# Mutating a minibinder against Bifidobacterium Fic

The target is the filamentation induced by cAMP protein Fic, from Bifidobacterium.

Target sequence: MPCVRGFRSRQMRDLCSCIDDWAYLATMEKQIEAWKELRRLDALMRRLGNRYPIVRAFSRLESKISCSLDGYDASLEDVLSYPERYIIERRRTVGSERAILNYLYTLGYGTVMVRGGQPLDWKFVRELHRQLCDGLTAAEPVLVAPRNMASGTMDDLFAWWDNNDISDSVIDDIIRFHYRFLALRPFAQGTGRMSRLLLLLQLIARGVLHEPILTMSIWLEGNIAEYRTCLDEAILRGNEQPLLMFFHDGFSDCAGAACNSVVSHSDSYRM

Starting binder sequence: MSRLERALRLREEAERLWEEQKRAVREIRRNRGRLSPEEARREEERVRRIFREENKRLHGEAFLYYIQWGEEERRRRR

This is the structural model for those sequences.
Amino acid sequence: MPCVRGFRSRQMRDLCSCIDDWAYLATMEKQIEAWKELRRLDALMRRLGNRYPIVRAFSRLESKISCSLDGYDASLEDVLSYPERYIIERRRTVGSERAILNYLYTLGYGTVMVRGGQPLDWKFVRELHRQLCDGLTAAEPVLVAPRNMASGTMDDLFAWWDNNDISDSVIDDIIRFHYRFLALRPFAQGTGRMSRLLLLLQLIARGVLHEPILTMSIWLEGNIAEYRTCLDEAILRGNEQPLLMFFHDGFSDCAGAACNSVVSHSDSYRM
Amino acid sequence: MSRLERALRLREEAERLWEEQKRAVREIRRNRGRLSPEEARREEERVRRIFREENKRLHGEAFLYYIQWGEEERRRRR
């Protein structure tokens, strides 16, 4: 879109005087807030001498809730108690325990690989999905909109993702990837869990976070009706703004809560 | 009460606050005729921020208990 310096400034002011201008500005403000909270979380984590207790707790919590959204139920007490060796030995387990341990392994493996420079491309995502679903045969509840074909293919989606190397809105691109991935529904099972795992890995791939310490699945679980409605608006009706604002609030709140716990954890070590 | 039980109760309360926030926002929307569109949007955001701040506090405290409980479990198993 061509930009005439003086004309563009006046045109933007004129657009801000209509009803939709206020919604647009609110969306931008929420996006900026979300990005700032995620950056603050990452900065707090980088100052810690030992990040492992936090990473351990957050990754287990996220894995338990993400799997629960797909119908794999286990008590939080059990998941938080799993010895680390269970992740290595996960192929000796079945059912919900297997699903959660697969998720834990895949999240940890994906984090290390992406931090180390592994491109988060379609080939790697298929590898992650294979690990995520290893030894599982159960049907999943459908928690997302019915499959309707968005235009394009998985190759097109990842080509688009790769072409956003300098983006004004990394967060919005992650949200757009999320609903486009779900619309394409590339897997017979595990698409929901994969989509939620990718939210974290994409934040790490783009340098927004360096540890898998965001529990977006708690936000999704607690607001599931609104999530489904916003997904339907984006996928079925081409209206992504409700979903963007929903995720902006989710990122802000989840990152803010994580920041509070990191600060409190640091203070308890000074006592 | 164990750290895990405290965390679960805090999470439960935080989730109730999400529901209360949704109800409060719906009430503002039902009374929209008493406010200008801009006033209504400001009131919705003000209400959302109050609930969201408390929700973040409760989840943050719950996360701390999850962290501490995990550390206790690791020490027991050494």

All structures and binding outcomes here are predictions, with no experimental measurements behind them.

1. What happens when the binder takes R41->K, R49->K, G60->E and E73->G together? R41 rests against target W22, and R49 forms a salt bridge with target E33. G60 grazes target A257, N260 and S261, and E73 grazes target S81. Result: The variant is far less likely to bind, by the model, and is dropped. No reliable complex emerges. Glutamate may not fit where glycine sits close to the target helix, but no single mutation can be blamed.

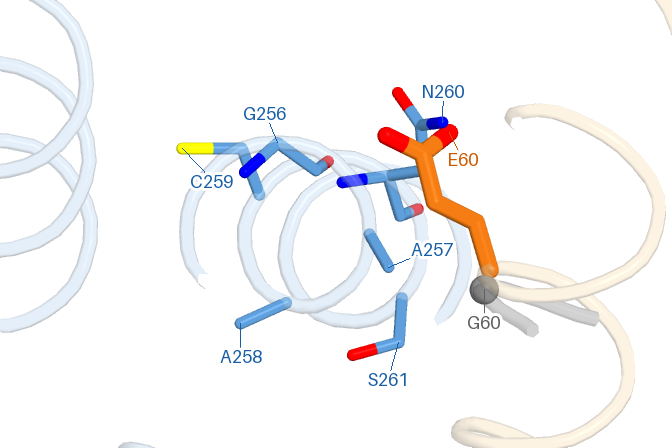
G60->E is overlaid on the earlier pose near target A257, N260 and S261, with the old side chain gray, the new one orange and target residues blue. Each close-up shows one of several predicted models, with close polar atoms joined by dashes; the discussion ignores those that don't recur across predictions.

2. What does R52->K do to the starting design? Binder R52 forms salt bridges with target D249 and D253, close to the like charge of target K30. Result: Predicted binding is about the same, and the starting design stays. Lysine keeps both bridges and hydrogen-bonds to target S252, while binder E45 loses its bridge to target K30. Either positive side chain appears to suit this acidic patch.

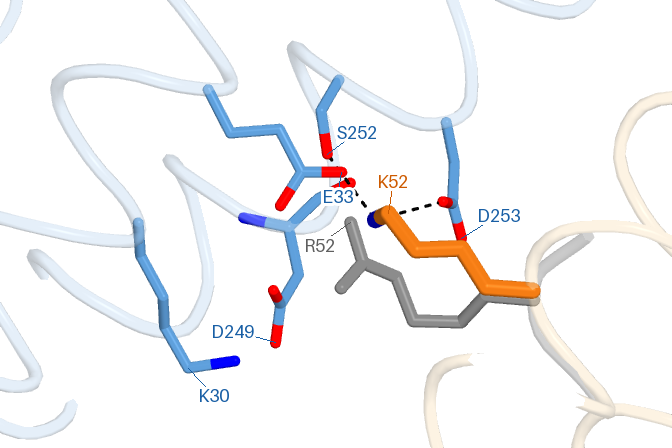
R52->K is shown with target K30, E33, D249, S252 and D253.

3. How does Y66->R fare? Binder Y66, on the second helix, lies against target L61, L76 and L80. Result: The mutation is expected to hurt badly and is not kept. The model finds no convincing placement for the binder, plausibly because a charge is costly to bury among leucines.

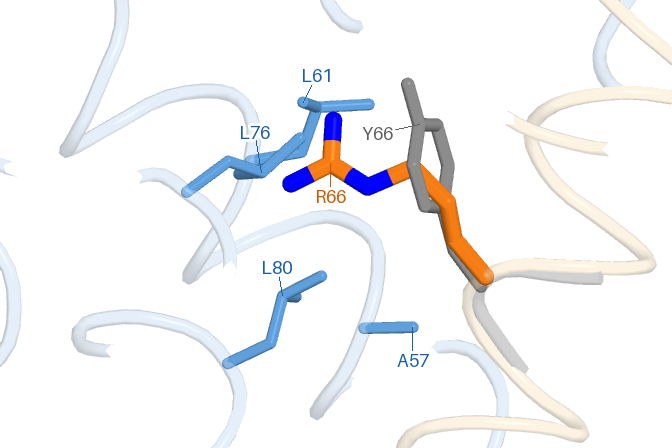
Y66->R is overlaid on the earlier pose beside target A57, L61, L76 and L80.

4. What follows from R11->Y? Binder R11, on the first helix, forms a salt bridge with target E221. Result: The variant is predicted to bind far more weakly and is set aside. There is no dependable structure to inspect, but tyrosine cannot replace the charge pair, and its ring may fit poorly.

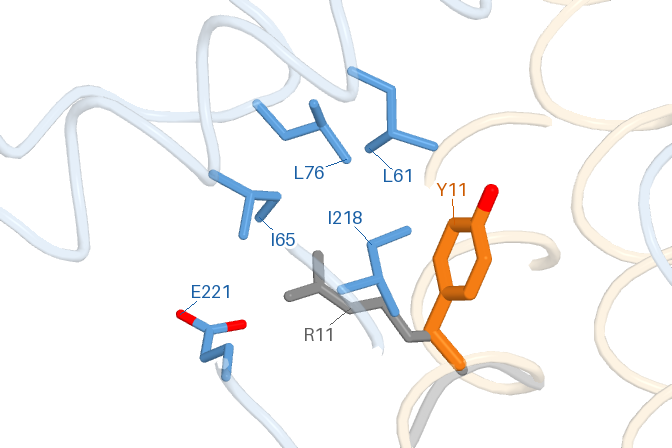
R11->Y is overlaid on the earlier pose near target I65, I218 and E221.

5. What is the effect of K56->Y with E71->Y? Binder K56 lies against target D253 and G256 and makes a backbone hydrogen bond to target N260. Binder E71 touches target P53. Result: The pair is expected to hurt greatly, so the starting design stays. The binder has no clear docking position. Removing a positive charge beside an acidic surface could be responsible, though this variant does not separate the two mutations.

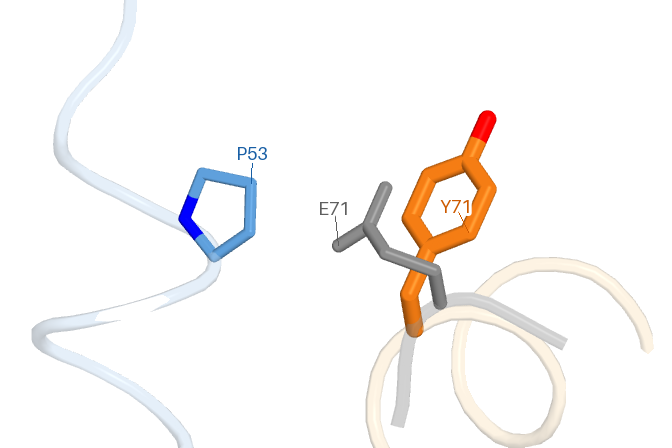
E71->Y is overlaid on the earlier pose next to target P53.

6. What comes of combining R41->Q, R52->Q, F63->I and E71->D? Binder R41 touches target W22, R52 pairs with target D249 and D253, and E71 touches target P53. Binder F63 nestles among target F58, L61, I218 and A257. Result: Binding is much less likely, by the model, and the variant is discarded. With no trustworthy complex, the cause is uncertain. Isoleucine may underfill the hydrophobic pocket, and glutamine cannot form salt bridges.

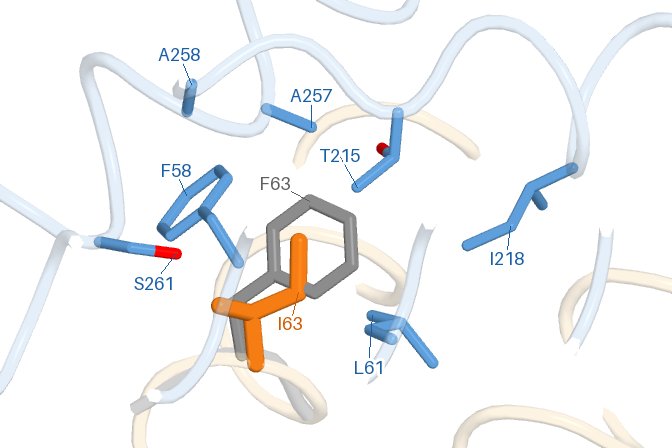
F63->I is shown among target F58, L61, I218 and A257.

7. How does the binder respond to H59->L? Its H59, on the second helix, only brushes target I218 and A257. Result: The modelled interface improves, and this becomes the best design so far. Leucine settles against target A257, probably suiting that nonpolar spot better than histidine. On the binder's first helix, R11 gains contact with target I218, E15 meets target G222, and W18 hydrogen-bonds to target D253. Binder R52 and F63 lose some packing.

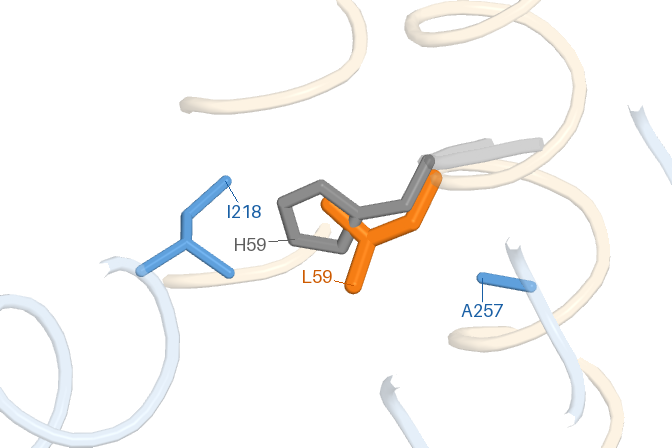
H59->L is shown with target I218 and A257.

8. With L59 in place, what do E45->S and K56->R do? In this design, binder E45 has no steady partner. Binder K56 forms a salt bridge with target E37 and still contacts target D253, G256 and N260. Result: The variant is predicted to bind more tightly, and both mutations carry forward. Binder S45 hydrogen-bonds to target E29. Binder R56 bridges both target E33 and E37 and hydrogen-bonds to target S252, although binder R52 gives up its bridges to target D249 and D253. Arginine's broad charged group may help by reaching more partners, and so may removing a negative charge near target E29.

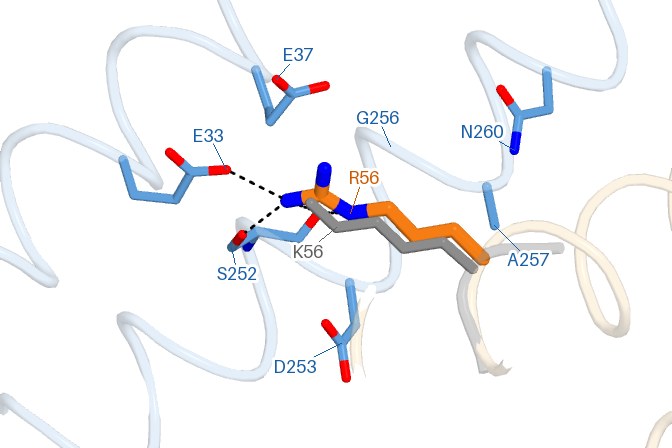
K56->R is shown with target E33, E37, S252, D253 and N260.

9. What happens with K22->F, G70->S, E71->D and E73->M? Binder K22 hydrogen-bonds to target N223 and pairs with target E226, while G70 skims target R56. Binder E71 touches target P53 and hydrogen-bonds to target H265 and Y269, and E73 rests on target S81. Result: The set is expected to help, and all four join the best design so far. F22 lies against target W219, N223, E226 and F246, and binder R26 takes over the bridge to E226. S70 hydrogen-bonds to target R56 and touches target A57 and L80. D71 retains only target P53, and M73 stays on target S81. The aromatic packing and serine's hydrogen bonds are plausible contributors, but neither is tested alone.

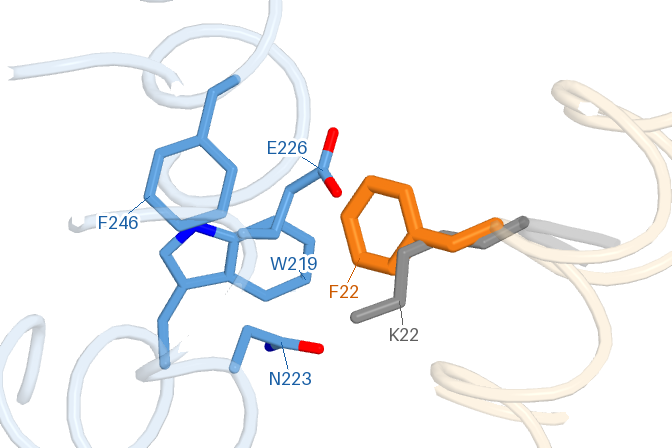
K22->F is shown with target W219, N223, E226 and F246.

10. How do L4->F and R74->Y fare together? Binder L4 touches target E77. Binder R74 lies against target Y52 and the like-charged target R56. Result: Predicted binding hardly moves, and neither mutation is kept. F4 adds contact with target L80, Y74 meets target R56 and E84, and binder D71 gains a bridge to target R56. Binder S70 trades its hydrogen bonds with target R56 for one to the target L80 backbone, so gains and losses may cancel.

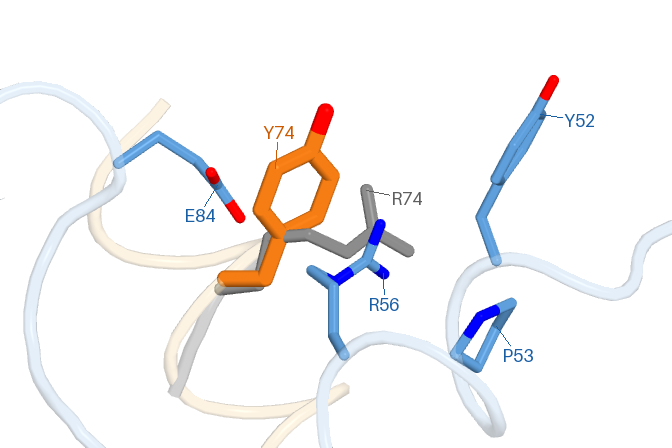
R74->Y is shown with target Y52, P53, R56 and E84.

11. What if R74->Y is paired with L64->Y? Binder L64 rests on target S264 and H265, and R74 on target Y52 and R56. Result: The model rates binding about the same, so the best design so far stands. Y64 also reaches target S261, while the contacts of binder positions 70, 71 and 74 shift as in variant 10. Binder I67 loses target F58, which may offset the added packing.

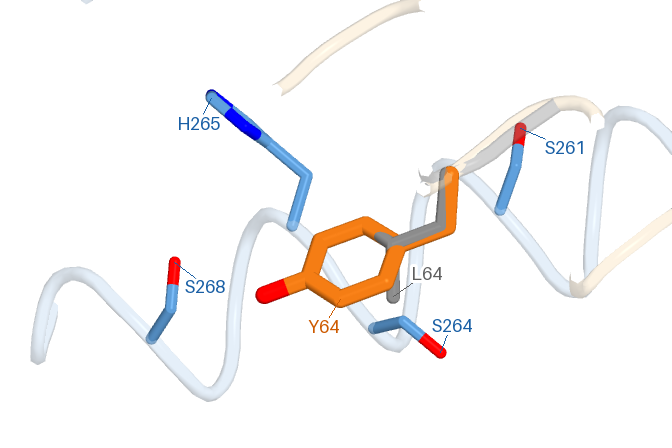
L64->Y is shown with target S261, S264, H265 and S268.

12. What does L4->F do alongside Y66->M? Binder L4 touches target E77, and Y66 covers target L61, L76 and L80. Result: The pair is expected neither to help nor to hurt, and is not adopted. Methionine contacts the same leucines, and F4 extends to target L76 and L80. The patch seems to accept different hydrophobic shapes.

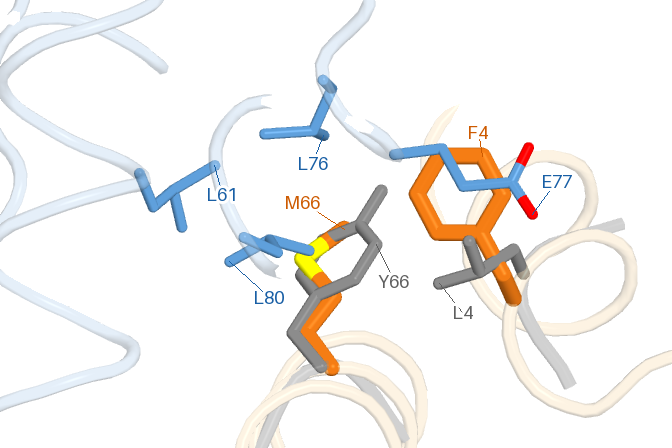
Y66->M and L4->F are shown with target L61, L76, E77 and L80.

13. What does R74->Y do alone? Binder R74 sits against target Y52 and R56. Result: The variant is about as likely to bind, by the model, and arginine stays. Tyrosine keeps both neighbors, adds target E84 and removes the like-charge pairing. Together with variants 10 and 11, this suggests that the pairing costs little.

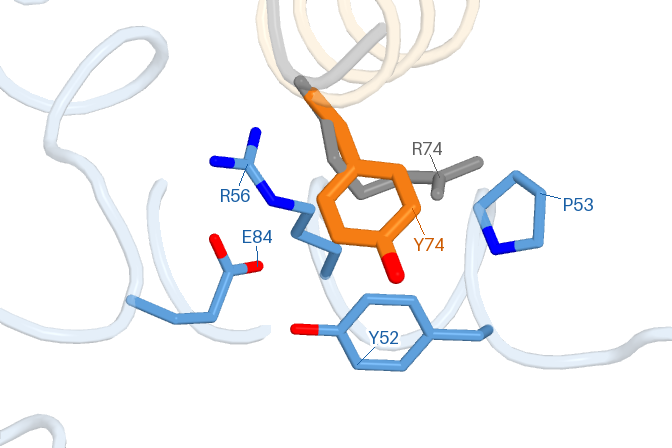
R74->Y is shown beside target Y52, P53, R56 and E84.

14. How does the binder take R56->Y? Its R56 bridges target E33 and E37, lies against target D253 and G256, and hydrogen-bonds to target S252 and N260. Result: The variant is predicted to bind much more weakly and is rejected. The model cannot place it with confidence. Since lysine and arginine are both accepted here and both tyrosine variants fare poorly, a flexible, positive side chain probably matters.

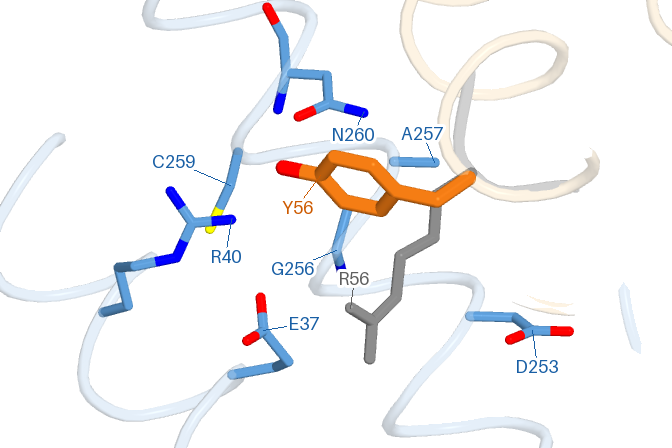
Binder R56->Y is overlaid on the earlier pose near target E37, D253, G256 and N260.

15. What does Y66->M do alone? Binder Y66 contacts target L61, L76 and L80. Result: Predicted binding is essentially unchanged, and tyrosine stays. Methionine meets target A57, F58, L61 and L80, while binder L4 picks up target L76 and a few contacts elsewhere lapse. Set beside Y66->R, this suggests that hydrophobic character matters more here than an aromatic ring.

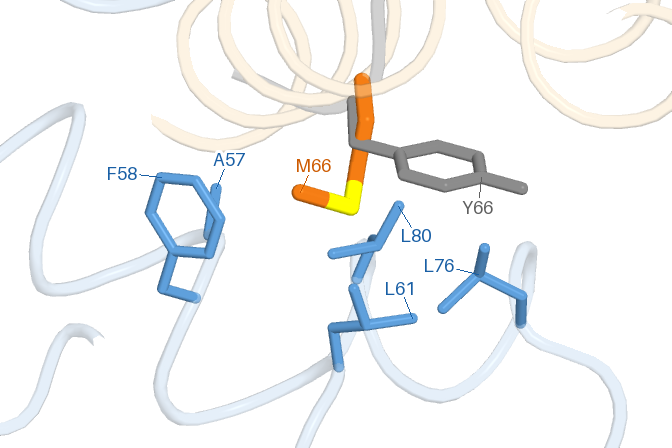
Y66->M is shown with target A57, F58, L61, L76 and L80.

The best design overall is variant 9, which carries K22->F, E45->S, K56->R, H59->L, G70->S, E71->D and E73->M. Its interface is modelled with confidence, and it is predicted to bind far more tightly than the starting design.

Final binder sequence: MSRLERALRLREEAERLWEEQFRAVREIRRNRGRLSPEEARREESRVRRIFREENRRLLGEAFLYYIQWSDEMRRRRR

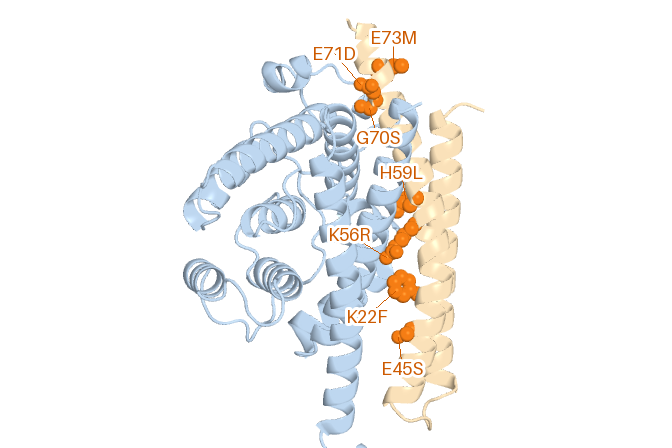
The final complex is shown with the target pale blue, the binder pale orange and side chains that differ from the start as orange spheres.

The predictions favor a hydrophobic face on the binder's second helix. L59 meets target A257, F63 and I67 gather around target F58, and tyrosine or methionine at 66 covers target L61 and L80. Of the retained mutations, only H59->L is shown to help the prediction on its own. They also favor positive side chains facing the target's acids, notably binder R56 at target E33 and E37, and binder R11 at target E221. Binder F22 near target W219 and F246, and small hydrogen-bonding serines at 45 and 70, have support only as parts of combinations.

The predictions argue against arginine at binder position 66 and tyrosine at 11 or 56. Glutamate at 60 and isoleucine at 63 are suspect, though neither is tested alone. The aromatic replacements tried at 4, 64 and 74 make new contacts without an expected gain in binding.